# Fitting a nanobody to a helical patch on an RNA phosphodiesterase

How does a binder grip a surface where hydrocarbon and charge lie side by side? At this site, valine, leucine and glycine sit among acidic and basic residues on neighbouring helices. A binder has to cover the nonpolar parts without cutting polar groups off from water or a partner.

The target is an RNA 2',3'-cyclic phosphodiesterase from Kiritimatiellales, possibly a single domain of it: METIRAFIAVDIGDELRAHLDGLQRRLKKVHADVRWVKPPDMHLTLAFLGALPVEQITPLQVLLDGGLQQIGPFELTAAGTGYYGRRGQPRTIWAGVEDCPPLKALQQRIAELLEAGGIEFDRKPFSPHLTLGRVKGRNHTESLLGKLEKYKAVELGRARITTVELIQSLLKPHGVEYGVLHRVALCTGNA

The starting binder is a 122-residue nanobody: QVQLVESGGGVVQAGGSLRLSCAASGSIEGAILLAWYRQAPGNVRRLVAAIIPKTNKANYEDSVRGRFTISRDNAENTVSLQMNSLKPEDTAIYYCNVLQLNPSKGRIEGSWGQGTQVTVSS

In silico complex, binder last:
């Protein structure tokens, strides 16, 4: 069975990417062993599909086109920094997202569409975040954590969310590349 | 949850035509998506055609584009698939699928019919 590695995300736009790029530059001054996410590759994942059978790509595109028709654009605010990993041993550095009911509703709608279409996805509770980098070693980790603490309660930027994307990730010798397989524009819904 | 009953399947010679019909037990006017899938023996169920009621936009699998037409009739609560220029590789069980918002639960739910057999002879 031929598969692709895929996920569904919102496009956070160039303005928020620029703010997060600025944050990354400040964090890079610590010189920790981090592979930083390039700003064009930054995304807010709604659903991880893992190994998606290629015969499910078109049905998924159609489900998204139909199922998102009445969902309009909304704003979200990125705020706070944190990490995933053991205490003092970060593996993933991220920017958080302030409580955003429209984003949660969008994610729930996508999960419902995937279930109705019989498409498998990771069902872990939704915890929205924006990955900034992945830690590769232990150099200057304490300084990195200190810098992250400085921003733990700081607004990092805002985005107007207008697009949901189906994204393929391709493992290459030089890292992961991303290709957008499908875009759904969130319509301007009048009440 | 609406109940769906497909009809119009049968045996036809290559080059012939069939019209599949799917009758819904309730209104399909507010549906999110109306679709036809097919499943050949030993294969997974695959999308053939879909229509988004709000925009009337249709999408087709590449192998049927130009030969098949999906349509709906809101007054009769039916979804149809006109199949022209049929080929042996179109032989499959065809399933109607309707996605709707369940107003009681606020969730999207899918309904499937039992399927109708289409057999295309050489």
């Amino acid at each position: 069975m031929e598969t692709i590695r895929a996920f569904i995300a919102v496009d956070i736009g160039d303005e928020l990417r620029a703010h997060l790029d600025g944050l990354q530059r400040r964090l890079k001054k610590v010189h920790a062993d981090v592979r930083w996410v390039k700003p064009p590759d930054m995304h807010l994942t709604l659903a991880f599909l893992g190994a998606l059978p290629v015969e499910q790509i078109t049905p998924l595109q159609v489900l998204l086109d139909g199922g998102l028709q009445q969902i309009g654009p909304f704003e979200l605010t990125a705020a706070g920094t944190g990490y995933y990993g053991r205490r003092g041993q970060p593996r993933t550095i991220w920017a958080g997202v302030e409580d955003c009911p429209p984003l949660k509703a969008l994610q729930q709608r996508i999960a419902e569409l995937l279930e109705a279409g019989g498409i498998e996805f990771d069902r872990k509770p939704f915890s929205p975040h924006l990955t900034l980098g992945r830690v590769k070693g232990r150099n200057h980790t304490e300084s990195l954590l200190g810098k992250l603490e400085k921003y733990k309660a700081v607004e990092l930027g805002r985005a107007r969310i207008t697009t949901v994307e189906l994204i393929q990730s391709l493992l290459k010798p030089h890292g992961v590349e991303y290709g957008v397989l499908h875009r759904v524009a969130l319509c301007t819904g009048n009440a | 949850q609406v109940q769906l009953v497909e009809s119009g399947g049968g045996v036809v010679q290559a080059g012939g035509s069939l019209r599949l019909s799917c009758a819904a037990s309730g209104s399909i006017e507010g549906a999110i998506l109306l679709a036809w899938y097919r499943q050949a023996p030993g294969n997974v169920r695959r999308l053939v055609a879909a229509i988004i009621p709000k925009t009337n936009k249709a999408n087709y699998e590449d192998s049927v584009r130009g030969r098949f037409t999906i349509s709906r009739d809101n007054a009769e609560n039916t979804v149809s698939l006109q199949m022209n220029s049929l080929k042996p590789e179109d032989t499959a069980i065809y399933y109607c699928n309707v996605l709707q918002l369940n107003p009681s639960k606020g969730r999207i739910e899918g309904s499937w019919g039992q399927g109708t057999q289409v057999t295309v002879s050489s």

Every structure and outcome here is a prediction, with no measured affinity behind it. Residues are numbered sequentially along each chain, not by an antibody scheme. Each round makes substitutions in the reference, the best design so far.

## 1. I32L, I52T and N56D

The binder's I32, in CDR1, rests on the target's G66. In CDR2, I52 lies against the target's D65 and G66, while N56 has no regular partner. What happens when both isoleucines change and an acid is added?

Result: The variant underperforms badly in silico, with no reliable placement on the target. Glycine has no side chain and leaves its helix backbone exposed, so the shape of whatever covers it may matter. This round cannot separate the three substitutions.

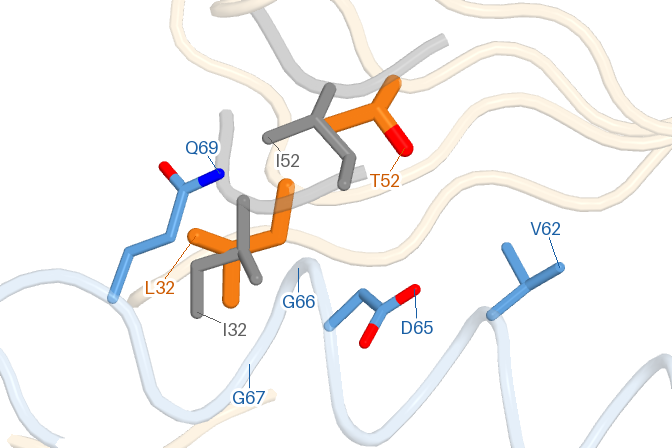
I52T and I32L near target V62, D65, G66 and Q69, with old side chains gray, new ones orange and target residues blue. Only one of the repeated predictions is pictured each time, with dashes for its possible hydrogen bonds; only those that persist from model to model count as bonds in the text.

## 2. N59I

The binder's N59, in CDR2, leans on the target's V62. Does a hydrocarbon make a better neighbour for that valine than an amide?

Result: Computed binding goes down, and the binder's position becomes uncertain. The target's T58 and D65 are also nearby, so this spot may suit a side chain with some polarity.

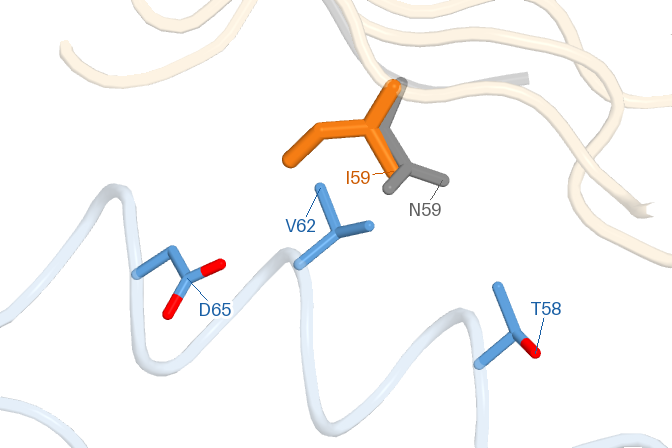
N59I beside target T58, V62 and D65.

## 3. L99R, R107N and G110A

These three positions are in the binder's CDR3. L99 grazes the target's L63 and A116, R107 lies against E112 and forms a salt bridge with E115, and G110 makes no lasting contact. Can the loop's positive charge be moved?

Result: This design comes out far behind in the prediction and has no dependable binding mode. Putting a charge by nonpolar residues could be costly, as could removing a salt bridge, but neither is tested alone.

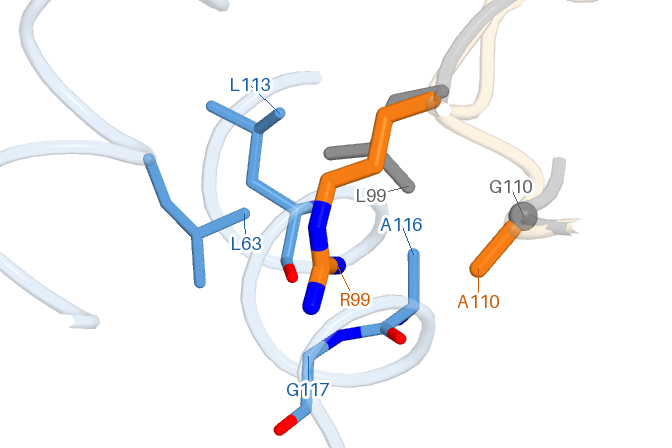
L99R and G110A, laid onto the reference pose, with target L63, L113, A116 and G117.

## 4. L33H, A50V and T55Y

The binder's L33, in CDR1, contacts the target's V62 and L63. In CDR2, A50 just reaches V62 and T55 brushes Q69. What do two rings and a larger hydrocarbon do here?

Result: Computed binding falls steeply, and no convincing complex forms. Crowding around the target's V62 is one possible cause, though any of the three substitutions may contribute.

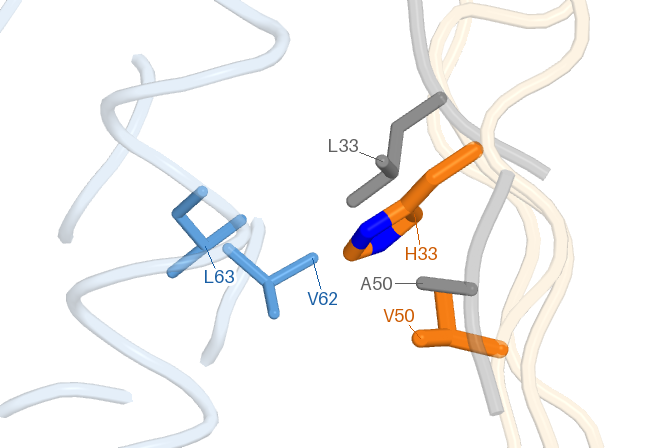
L33H and A50V next to target V62 and L63.

## 5. I52T

Threonine keeps isoleucine's branch near the backbone but is shorter and carries a hydroxyl. Can it take over the binder's contact with target D65 and G66?

Result: Even alone, I52T underperforms by a wide margin in silico, leaving the pose unresolved. Branching is apparently not enough, and the larger nonpolar surface probably matters. This substitution could by itself account for round 1.

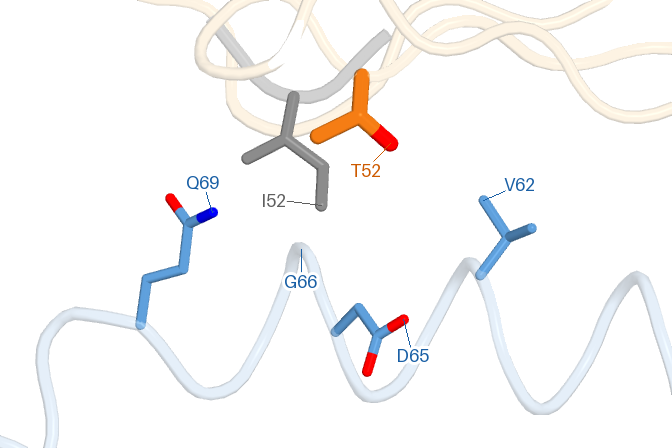
I52T near target V62, D65, G66 and Q69.

## 6. K54S

The binder's K54, in CDR2, makes only glancing contact with the target's Q70. How does a short hydroxyl side chain compare with a long, charged one?

Result: The serine comes out ahead in the prediction, and K54S enters the reference. S54 forms a hydrogen bond with the target's Q69. A short side chain has little freedom to lose on binding, which may help at this polar edge.

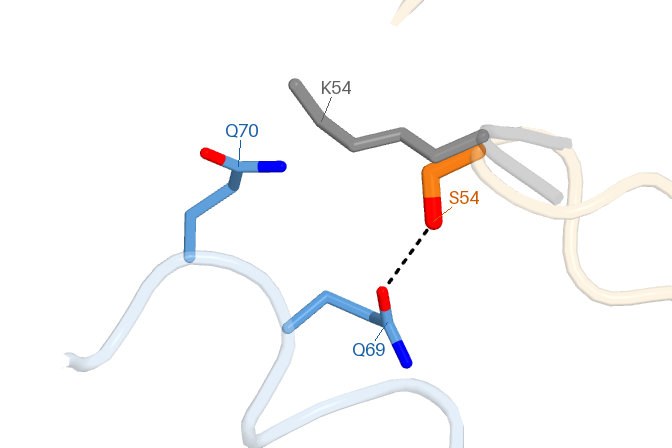
K54S with target Q69 and Q70.

## 7. I32Y, S54N and R107Y

In the reference, binder I32 covers target G66, S54 bonds to Q69, and R107 rests against E112. Can two tyrosines and an amide fill these roles?

Result: The combination falls far behind in the prediction, with no trustworthy pose. Three contacts change together, so the cause stays open. A tyrosine may simply be too large for the space over G66.

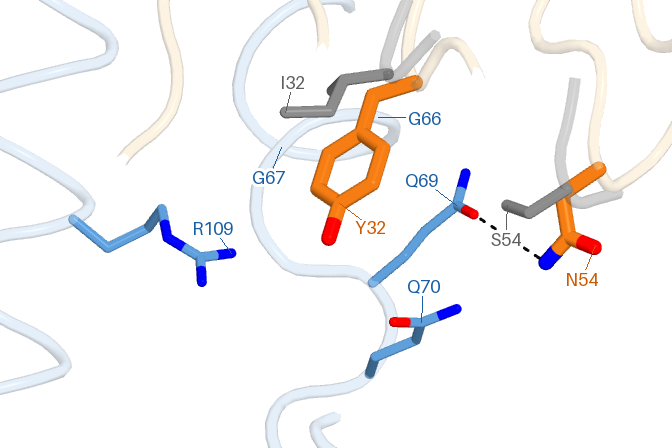
I32Y and S54N near target G66, Q69, Q70 and R109.

## 8. L101P, G106N and G110T

In the binder's CDR3, L101 and G110 have no consistent target contact, and G106 only skims the target's E112. Does it matter what such lightly engaged positions hold?

Result: Computed binding goes up, and all three substitutions are carried forward. T110 makes a hydrogen bond to the backbone of target A116, while P101 stays clear of the target and N106 still skims E112. Binder I52 gains contact with target V62, and binder I108 with A116, although the S54 bond to Q69 disappears. Adding a proline and removing two glycines may stiffen the loop, but no single substitution can be credited.

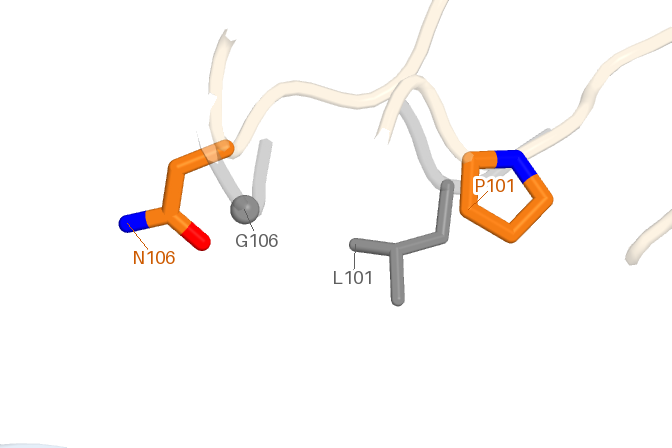
G106N and L101P, with no target residue close enough to be drawn.

## 9. I52H

The binder's I52 now spans the target's V62, D65 and G66. Histidine could offer the aspartate a hydrogen bond, so how does that trade play out?

Result: The variant underperforms heavily in silico and cannot be placed with confidence. A flat, polar ring probably matches this surface less well than isoleucine does.

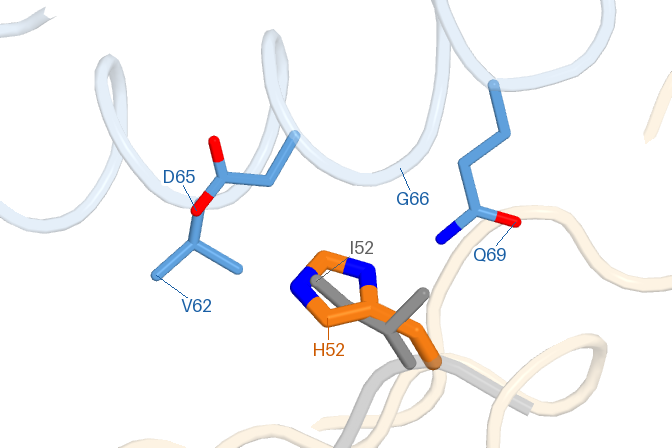
I52H beside target V62, D65, G66 and Q69.

## 10. I32L

The binder's I32 sits on the target's G66. Leucine has the same atoms, with the branch one carbon farther out. Can the interface tell them apart?

Result: Computed binding drops sharply, and the pose shifts. L32 lies against the target's Q69 and Q70, with a backbone hydrogen bond to Q69. The S54 bond to Q69 returns, but binder I52 loses target V62 and binder I108 loses A116. Isoleucine's shape seems to hold the binder in register, and the added hydrogen bonds do not make up for the move.

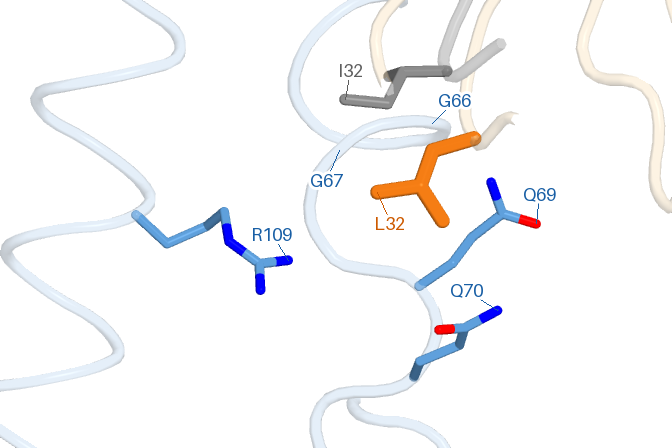
I32L with target G66, G67, Q69, Q70 and R109.

## 11. L33Y, I52Q and I108N

Binder L33 touches target V62, and I52 covers V62, D65 and G66. In CDR3, I108 lies across target E112, L113 and A116. What if all three carry polar groups?

Result: The design comes out a long way behind in the prediction, with no settled pose. Nonpolar contact is probably weakened on both helices. Since position 52 is already sensitive on its own, little can be concluded about the other two.

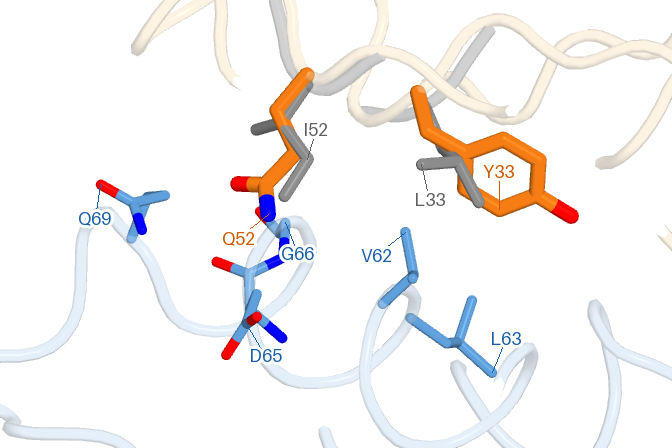
L33Y and I52Q, laid onto the reference pose, with target V62, L63, D65 and G66.

## 12. I52Y

Tyrosine offers more surface than the binder's I52 presents to target V62, D65 and G66. Is a broad aromatic ring useful here?

Result: Computed binding goes down a great deal, and the pose is again unreliable. Smaller and larger replacements have now both fared poorly, which suggests a close fit for a nonpolar side chain of isoleucine's size.

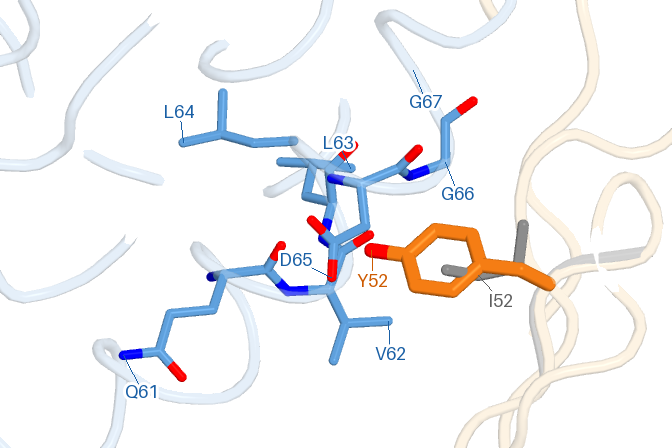
I52Y, laid onto the reference pose, along target residues Q61 to G67.

## 13. E29S

The binder's E29, in CDR1, has no stable contact with the target. Does removing its charge affect binding to a site that has several acids of its own?

Result: The two designs are about level in silico, so the reference keeps E29. S29 also stays out of contact, and the position probably faces solvent.

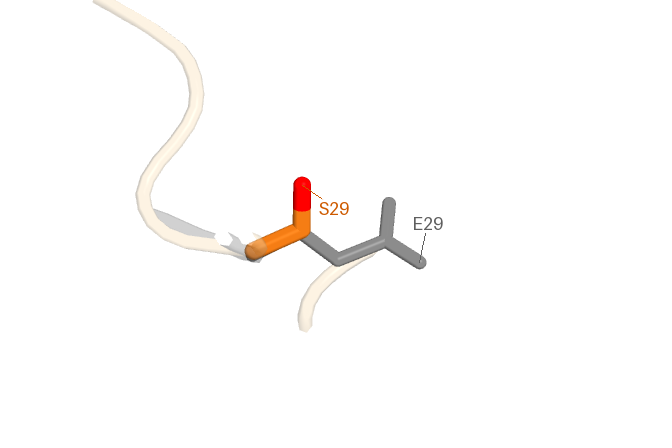
E29S, with no target residue near enough to be shown.

## 14. L33V

The binder's L33 rests on the target's V62. Valine is also nonpolar, but one carbon shorter. What does trimming a contact residue do?

Result: L33V outperforms the reference in silico and is kept. V33 retains the V62 contact, while binder A50 now presses on V62 and binder L99 on target L63. The smaller side chain probably lets its neighbours settle closer. That fits the poor showing of rings at position 33, although those came with other substitutions.

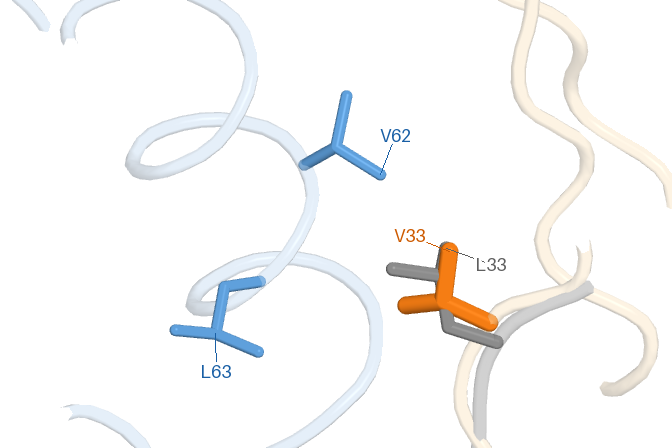
L33V beside target V62 and L63.

## 15. S54Y, T55R and N59T

The binder's S54 and T55 both lightly touch the target's Q69, and N59 contacts V62. What comes of two long side chains at the edge of CDR2 and a threonine by the valine?

Result: Computed binding is essentially unchanged, and the reference stands. Y54 lies on target G66 and Q69, R55 lies on D65, and both hydrogen-bond to the D65 backbone. T59 keeps the V62 contact. Meanwhile binder I108 loses target R109 and E112, so gains on one helix may be offset on the other.

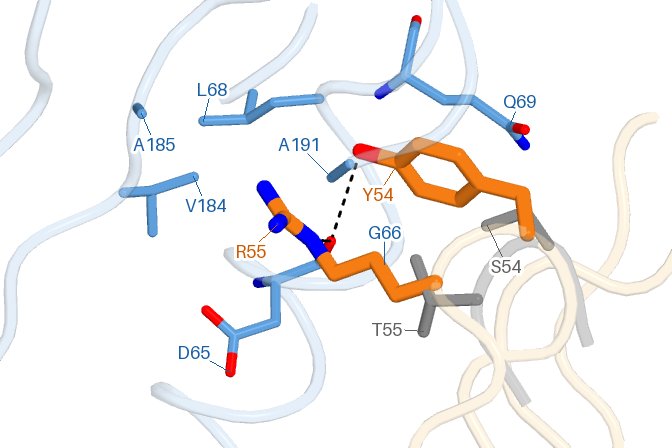
S54Y and T55R near target D65, G66, L68 and Q69.

## What the target wants

The best design carries L33V, K54S, L101P, G106N and G110T. It comes out far ahead of the start in the prediction, with a confidently modelled interface.

Its sequence is: QVQLVESGGGVVQAGGSLRLSCAASGSIEGAIVLAWYRQAPGNVRRLVAAIIPSTNKANYEDSVRGRFTISRDNAENTVSLQMNSLKPEDTAIYYCNVLQPNPSKNRIETSWGQGTQVTVSS

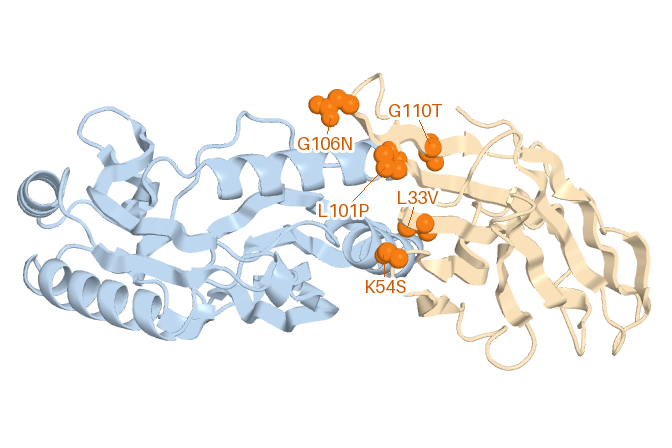
The whole final complex, with the target pale blue, the binder pale orange and side chains that differ from the start as orange spheres.

The predictions favor compact, nonpolar side chains over the target's V62, L63 and G66. Binder position 32 wants isoleucine on G66, and position 52 wants isoleucine across V62, D65 and G66. Position 33 prefers valine to leucine, with A50 alongside on V62. Position 59 appears to suit a small polar residue, either asparagine or possibly threonine.

The modelled interface also rests on binder L99, against target L63 and A116, and binder I108, against R109, E112, L113 and A116. In the framework, V44 and R46 meet target E55, and L47 covers T58 and P59. None of these is varied alone, so the case for keeping them comes mainly from their contacts.

At the edges, the predictions favor serine over lysine at binder position 54, and P101, N106 and T110 as a set. They argue against rings or polar groups at 52, leucine at 32, isoleucine at 59 and probably bulk at 33. Extra hydrogen bonds at the rim bring no computed gain here when nonpolar packing is lost along with them.